Fitting a helical minibinder to a DUF4325 domain-containing protein

The chemical problem at this site was one of mixed character. The target, a DUF4325 domain-containing protein from Gammaproteobacteria, presented charged arginines, small polar side chains and exposed loop backbone right beside a hydrophobic patch of valine and isoleucine. A binder had to cover the greasy surface without stranding the polar groups around it.

Target sequence: MTKKVVNIDLKKLTGRVFVGRSNGQAARKHFKLDQYSPKENILVFLVPNDTISINSSFFLGLFGRDVQNIGDFKKFFNYVDISKVDERFKEQLQVAVKRSLGSSNYGL

Starting binder, 87 residues: NDEDEEAEYDMREALQTIERIMEYFEYQAENAELSEEQREDYRSIVRELMQLIRFDLEEFEGIDNEELTRWARRLLSRLEDLLRRLA

Backbone model:
């Protein structure tokens, strides 16, 4: 059983500054992410090399529903594969996921 | 309430990010010899930042947070000045 790989590539959006939850939610609609699931898909997240910034709120607008539905840091990143994202952005994305999982009050 | 606090956090994070980015381009505009191609590229980035702030101001009109609104308007004014300097 091989999951289908889907590229979620920010080059398909306009702009080089990816900030704000509402902008992330708009990106979610653009990529139609609700049609995918962890059982059937791997989402490969791609960020163009000329990107200036991505903040945690944008990432959570884009993938926050999946973070909450999966409920686990490692399992989330098995679904949304960031291995090809430039190292300069990876820490911010990981912090975003930890913030989302912590803010739901499970574990505090 | 919790929704208002999260919206304020998101707006503050966006404004902080925009301010950091614009400070870099303000420095370049003051200190570098820029080709016309570079000036055009920088103008496109500045316009993108201005659009992001205008979107935030429209989205958060109902939050009634004077501090964040004043900050956003100040950043927008600085970006307009920067755009003129890059003309």
């Amino acid at each position: 059983m091989t999951k289908k790989v889907v590229n979620i590539d920010l080059k398909k959006l306009t702009g080089r500054v990816f900030v704000g939850r509402s902008n992330g939610q708009a990106a979610r609609k653009h990529f139609k992410l609700d049609q995918y699931s962890p059982k059937e898909n791997i989402l490969v997240f791609l960020v163009p090399n000329d990107t200036i910034s991505i903040n945690s709120s944008f990432f959570l607008g884009l993938f926050g529903r999946d973070v909450q539905n999966i409920g686990d840091f490692k399992k989330f990143f098995n679904y949304v594969d960031i291995s090809k994202v430039d190292e300069r952005f990876k820490e911010q994305l990981q912090v975003a996921v930890k913030r989302s999982l912590g803010s739901s009050n499970y574990g505090l | 309430n919790d929704e208002d606090e999260e919206a304020e956090y998101d707006m503050r994070e966006a404004l902080q990010t925009i301010e950091r980015i614009m400070e870099y381009f303000e420095y370049q505009a003051e200190n570098a010899e820029l080709s016309e191609e570079q000036r055009e590229d920088y103008r496109s980035i500045v316009r993108e930042l201005m659009q992001l702030i205008r979107f935030d101001l429209e989205e958060f009109e109902g939050i009634d947070n004077e501090e964040l609104t004043r900050w956003a308007r100040r950043l927008l004014s600085r970006l307009e000045d920067l755009l003129r300097r890059l003309a």

The binder met the target with its first two helices, and each mutant was compared with the parent sequence, the best design up to that point. All structures were modelled, and every effect on binding was judged from a predicted interface, never measured.

Mutant 1. D10F sharply reduced predicted binding. On helix 1, Asp10 had formed salt bridges with the target's Arg21 and Arg99 and a hydrogen bond to its Ser57. Phenylalanine still lay against Arg21 and Ser57 but could make none of those bonds, and the binder's Glu13 also lost its hydrogen bond to Ser57. Bulk was apparently no substitute for charge between two arginines.

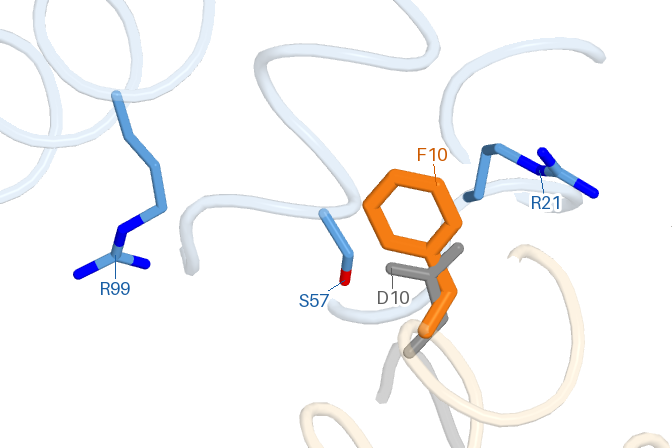
D10F is shown with target Arg21, Ser57 and Arg99, with the old side chain gray, the new one orange and target residues blue. These views use one predicted model apiece and draw its polar contacts as dashes; the text goes by what most predictions agree on, which may be fewer bonds.

Mutant 2. E48T left predicted binding essentially unchanged, and the parent sequence was kept. On helix 2, Glu48 had rested along the target's loop from Gly15 to Val17, hydrogen bonding to the backbone of Arg16 and Val17. Threonine kept only the packing on Val17, so those bonds seemed dispensable in this setting.

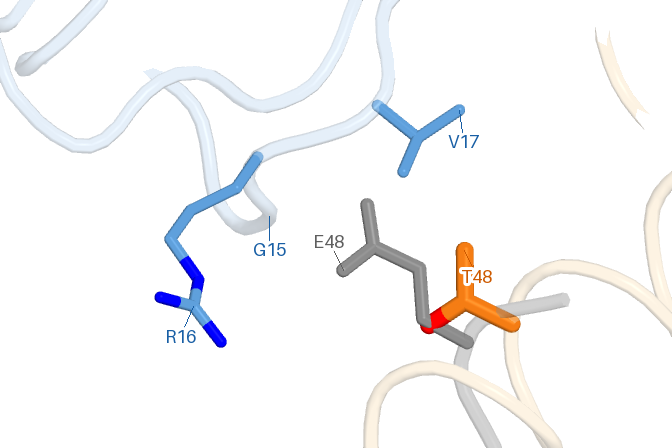
E48T is shown with target Gly15, Arg16 and Val17.

Mutant 3. With F25I, predicted binding improved, and this became the parent sequence. Neither residue at this helix 1 position made steady contact with the target. The binder's own packing may have benefited, but the contacts did not explain the gain.

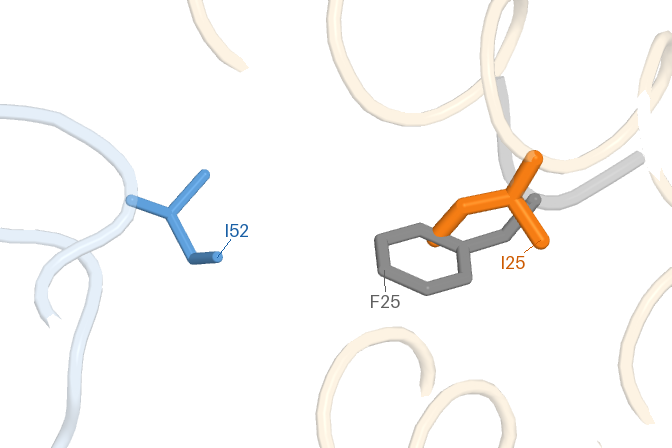
F25I is shown with target Ile52.

Mutant 4. E13L was far inferior by the score. In the parent sequence, Glu13 of helix 1 hydrogen bonded to the backbone of the target's Ser56 and Ser57, made further hydrogen bonds to both serines and Gln92, and paired with Arg99. Leucine only grazed Asn55 and the serines, probably leaving a cluster of polar groups without a partner.

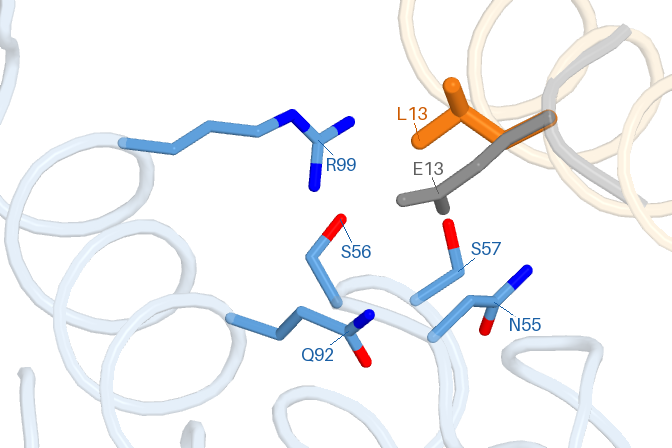
E13L is shown with target Asn55, Ser56, Ser57, Gln92 and Arg99.

Mutant 5. E13Y reduced predicted binding by a wide margin. Tyrosine packed against the target's Asn55 and Ser56, yet its hydroxyl restored none of the glutamate's bonds, and the binder's Asp10 lost its salt bridge to Arg99. Together, the two replacements suggested a site suited to a carboxylate, which can accept several hydrogen bonds while balancing a positive charge.

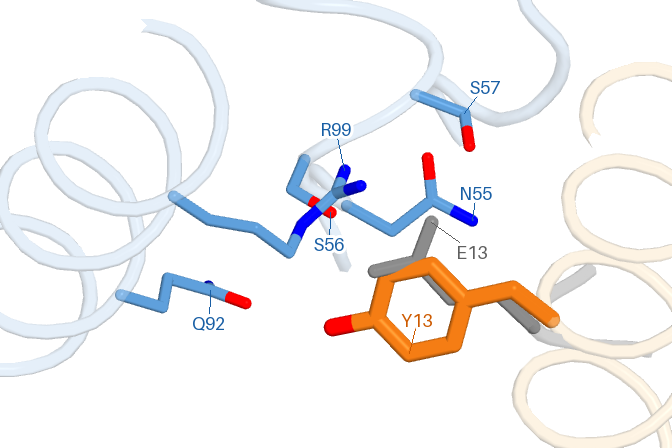
E13Y is shown with target Asn55, Ser56, Ser57, Gln92 and Arg99.

Mutant 6. For I21A, predicted binding fell steeply. Ile21, farther along helix 1, had covered the target's Val17 and Ile52, whereas alanine scarcely reached Ile52. The binder's Ala14 also came away from target Val19. The likely cost was hydrophobic surface that a lone methyl group could not bury.

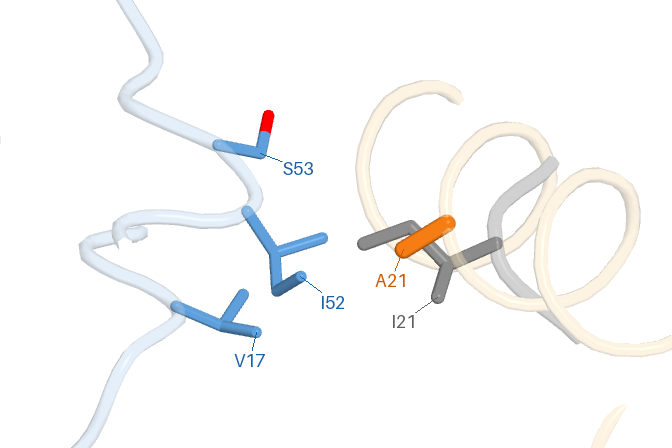
I21A is shown with target Val17, Ile52 and Ser53.

Mutant 7. D41A/L52I/E59H, all on helix 2, proved much inferior by the score. Alanine gave up the salt bridge from Asp41 to the target's Arg16, and histidine merely touched target Ser22, to which Glu59 had hydrogen bonded. Isoleucine preserved the leucine's contacts with target Val17 and Val19. The lost polar bonds were plausible causes, but no mutation was tested alone.

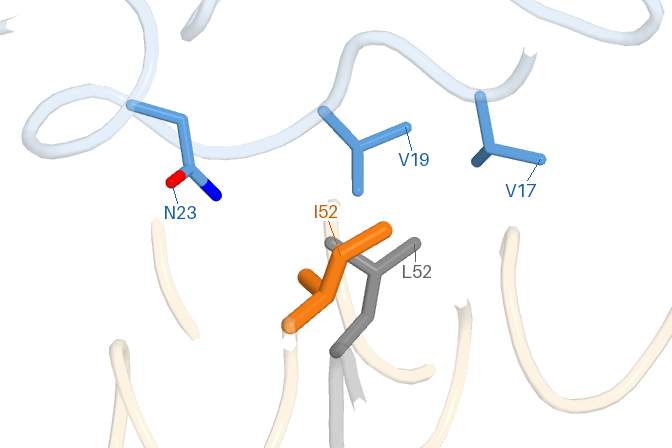
L52I is shown with target Val17, Val19 and Asn23.

Mutant 8. E6Q made no clear difference to predicted binding and was not carried forward. Early in helix 1, Glu6 had formed a salt bridge with the target's Arg21, while neutral glutamine simply packed there. The bridge from binder Asp10 to target Arg99 vanished too, suggesting that the site could spare some of its charge pairs.

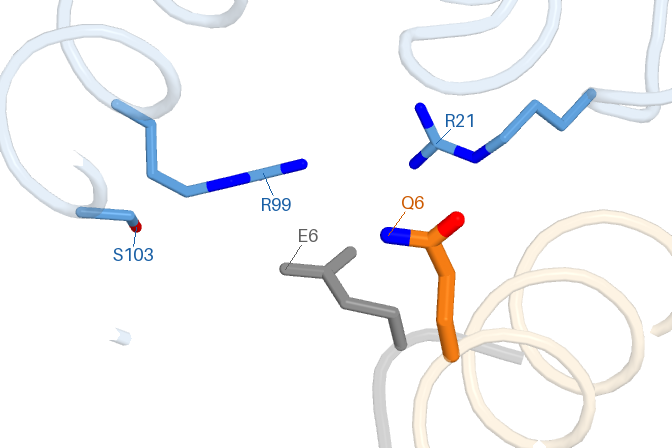
E6Q is shown with target Arg21, Arg99 and Ser103.

Mutant 9. E48V/F55R/E59A greatly reduced predicted binding. Along helix 2, Glu48 had bonded to the target's loop backbone, Phe55 had packed on its Ser22 and Asn23, and Glu59 had bonded to Ser22. The mutant could not be placed on the target with confidence, so there were no new contacts to read. Removing two acids and adding an arginine may have suited this arginine-rich surface poorly.

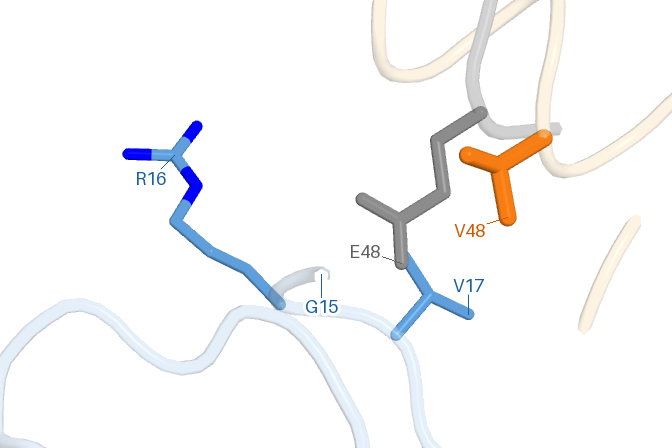
E48V is shown with target Gly15, Arg16 and Val17.

Mutant 10. E6L/E48S/F55Q came out far inferior by the score. Leucine only brushed the target's Arg21 and Leu108, and serine had no lasting contact with the loop that Glu48 had held, although glutamine found a hydrogen bond to target Asn23. The binder's Ile45 also left target Arg16. Both helices seemed to have loosened, but the blame could not be divided.

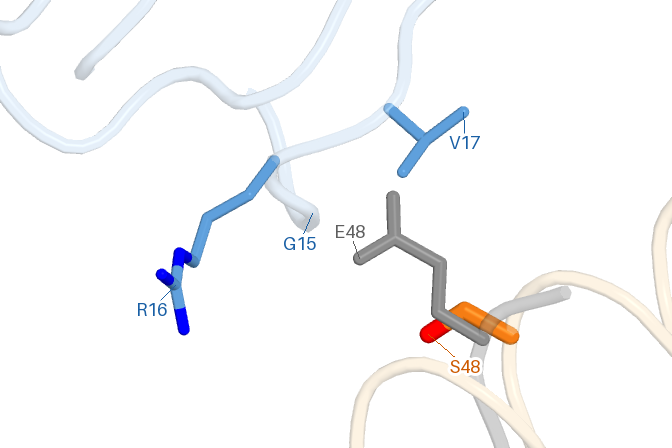
E48S is shown with target Gly15, Arg16 and Val17.

Mutant 11. A14T improved predicted binding and was adopted into the parent sequence. Ala14, on helix 1, had only packed against the target's Val19. Threonine kept that contact and added hydrogen bonds to the target's Gly20 backbone and to Asn55. A methyl and a hydroxyl on one small side chain apparently matched this border between greasy and polar surface.

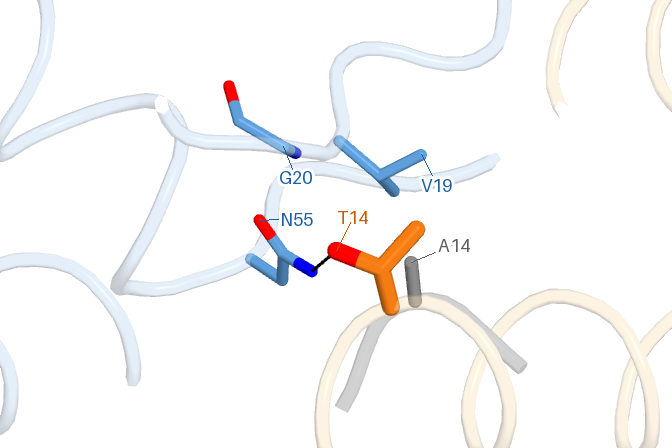
A14T is shown with target Val19, Gly20 and Asn55.

Mutant 12. Predicted binding was reduced by I45W. On helix 2, Ile45 had packed against both Arg16 and Ile52 of the target, but tryptophan retained only Ile52. A new hydrogen bond from binder Ser44 to Arg16 did not make up the difference. The broad, rigid ring probably fitted less well than a compact branched chain.

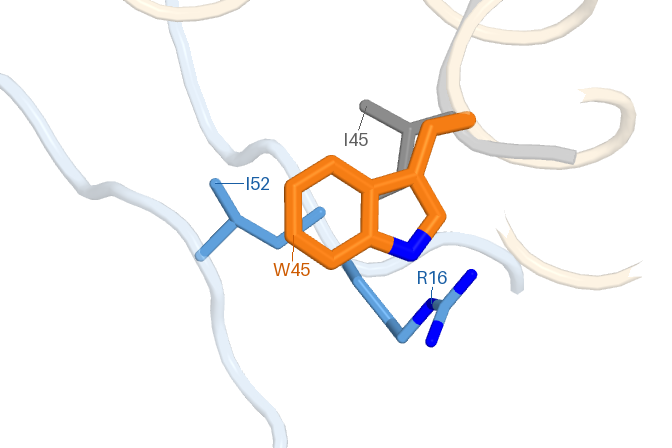
I45W is shown with target Arg16 and Ile52.

Mutant 13. E48K brought a large reduction in predicted binding. Lysine made no stable contact with the target loop that Glu48 had followed. Elsewhere, binder Ile45 lost target Arg16, Thr14 lost its bond to target Asn55, and Glu13 lost its bridge to target Arg99. Since threonine had been tolerated here, a positive charge beside Arg16 was a likelier culprit than the missing glutamate.

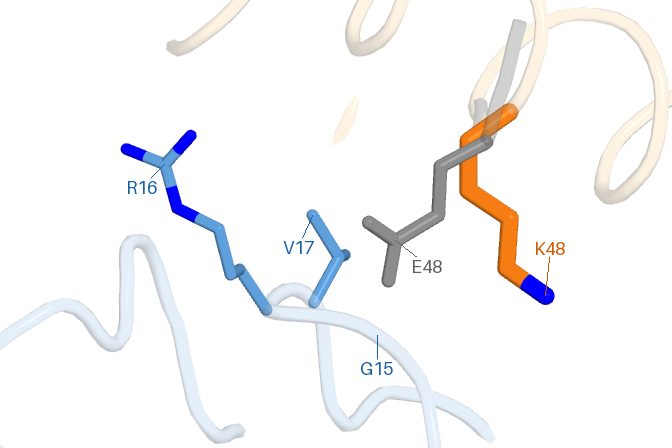
E48K is shown with target Gly15, Arg16 and Val17.

Mutant 14. Y9A/I63L/L75I was inferior by the score. Tyr9, on helix 1, had packed against the target's Arg99. Alanine did not, and both Asp10 and Glu13 of the binder lost their salt bridges to that arginine. The ring may have held Arg99 in place, though the other mutations, away from the interface on helices 2 and 3, could also have contributed.

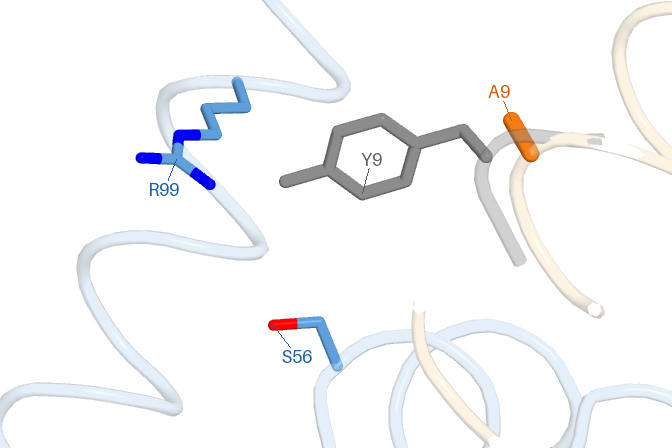
Y9A is shown with target Ser56 and Arg99.

Mutant 15. Under F55K, predicted binding was about the same, and the parent sequence stood. Phenylalanine's packing on the target's Ser22 gave way to a hydrogen bond from lysine to target Asn23. This looked like an even trade at a polar spot with no particular need for a ring.

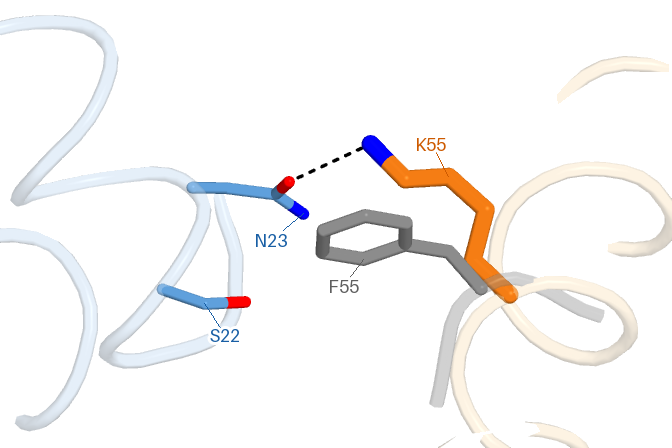
F55K is shown with target Ser22 and Asn23.

Mutant 16. T17S/F55K/D64G was superior by the score and became the parent sequence. On helix 1, Thr17 had packed against the target's Val19, whereas serine hydrogen bonded to target Asn55. Lys55 again bonded to target Asn23, and position 64, in a binder loop, stayed clear of the target. Binder Thr14 gained packing on target Gly20, while Leu52 left target Val19. F55K alone had been neutral, which pointed toward the other mutations or the combination without isolating either.

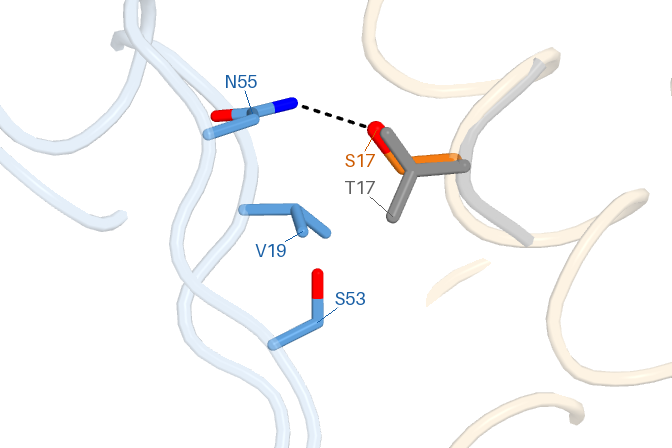
T17S is shown with target Val19, Ser53 and Asn55.

Mutant 17. S17Y/I45Q/L49F left predicted binding severely reduced. Ser17 had bonded to the target's Asn55, Ile45 had packed on its Arg16 and Ile52, and Leu49 on its Val17. No reliable bound arrangement emerged for the mutant. Two added rings may have crowded the interface while glutamine made it less hydrophobic, but these effects could not be separated.

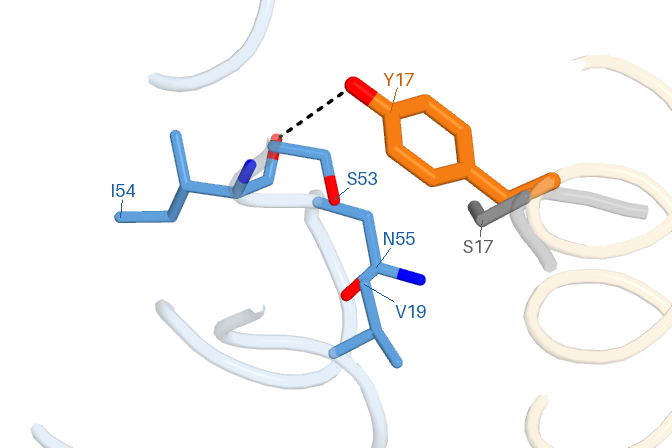
S17Y is shown with target Val19, Ser53, Ile54 and Asn55.

The best design overall was mutant 16, carrying A14T/T17S/F25I/F55K/D64G. It was far superior to the starting binder by the score, and its interface was predicted with confidence.

Final binder: NDEDEEAEYDMRETLQSIERIMEYIEYQAENAELSEEQREDYRSIVRELMQLIRKDLEEFEGIGNEELTRWARRLLSRLEDLLRRLA

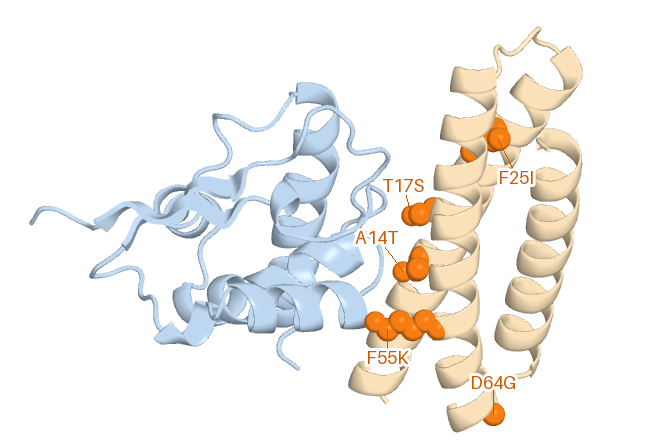
The final complex is shown with the target pale blue, the binder pale orange and side chains that differ from the start as orange spheres.

What, then, did this target want from a binder? The predictions favored carboxylates at binder positions 10 and 13, serving the target's Arg21, Ser56, Ser57 and Arg99, with Tyr9 probably in support. Beside them, they favored threonine at 14 and, less certainly, serine at 17, small hydroxyl side chains that reached target Asn55. For the target's hydrophobic patch around Val17 and Ile52, they favored isoleucine at 21 and 45. The best design also kept leucines at 49 and 52 and acids at 41 and 59, none tested singly, and gained from isoleucine at 25 for reasons that remained unclear.

There was room for glutamine at binder position 6, threonine at 48 and lysine at 55. The predictions argued against replacing Asp10 or Glu13 with hydrophobic or aromatic residues, shrinking Ile21, enlarging Ile45 to tryptophan, or putting a positive charge at 48 next to the target's Arg16.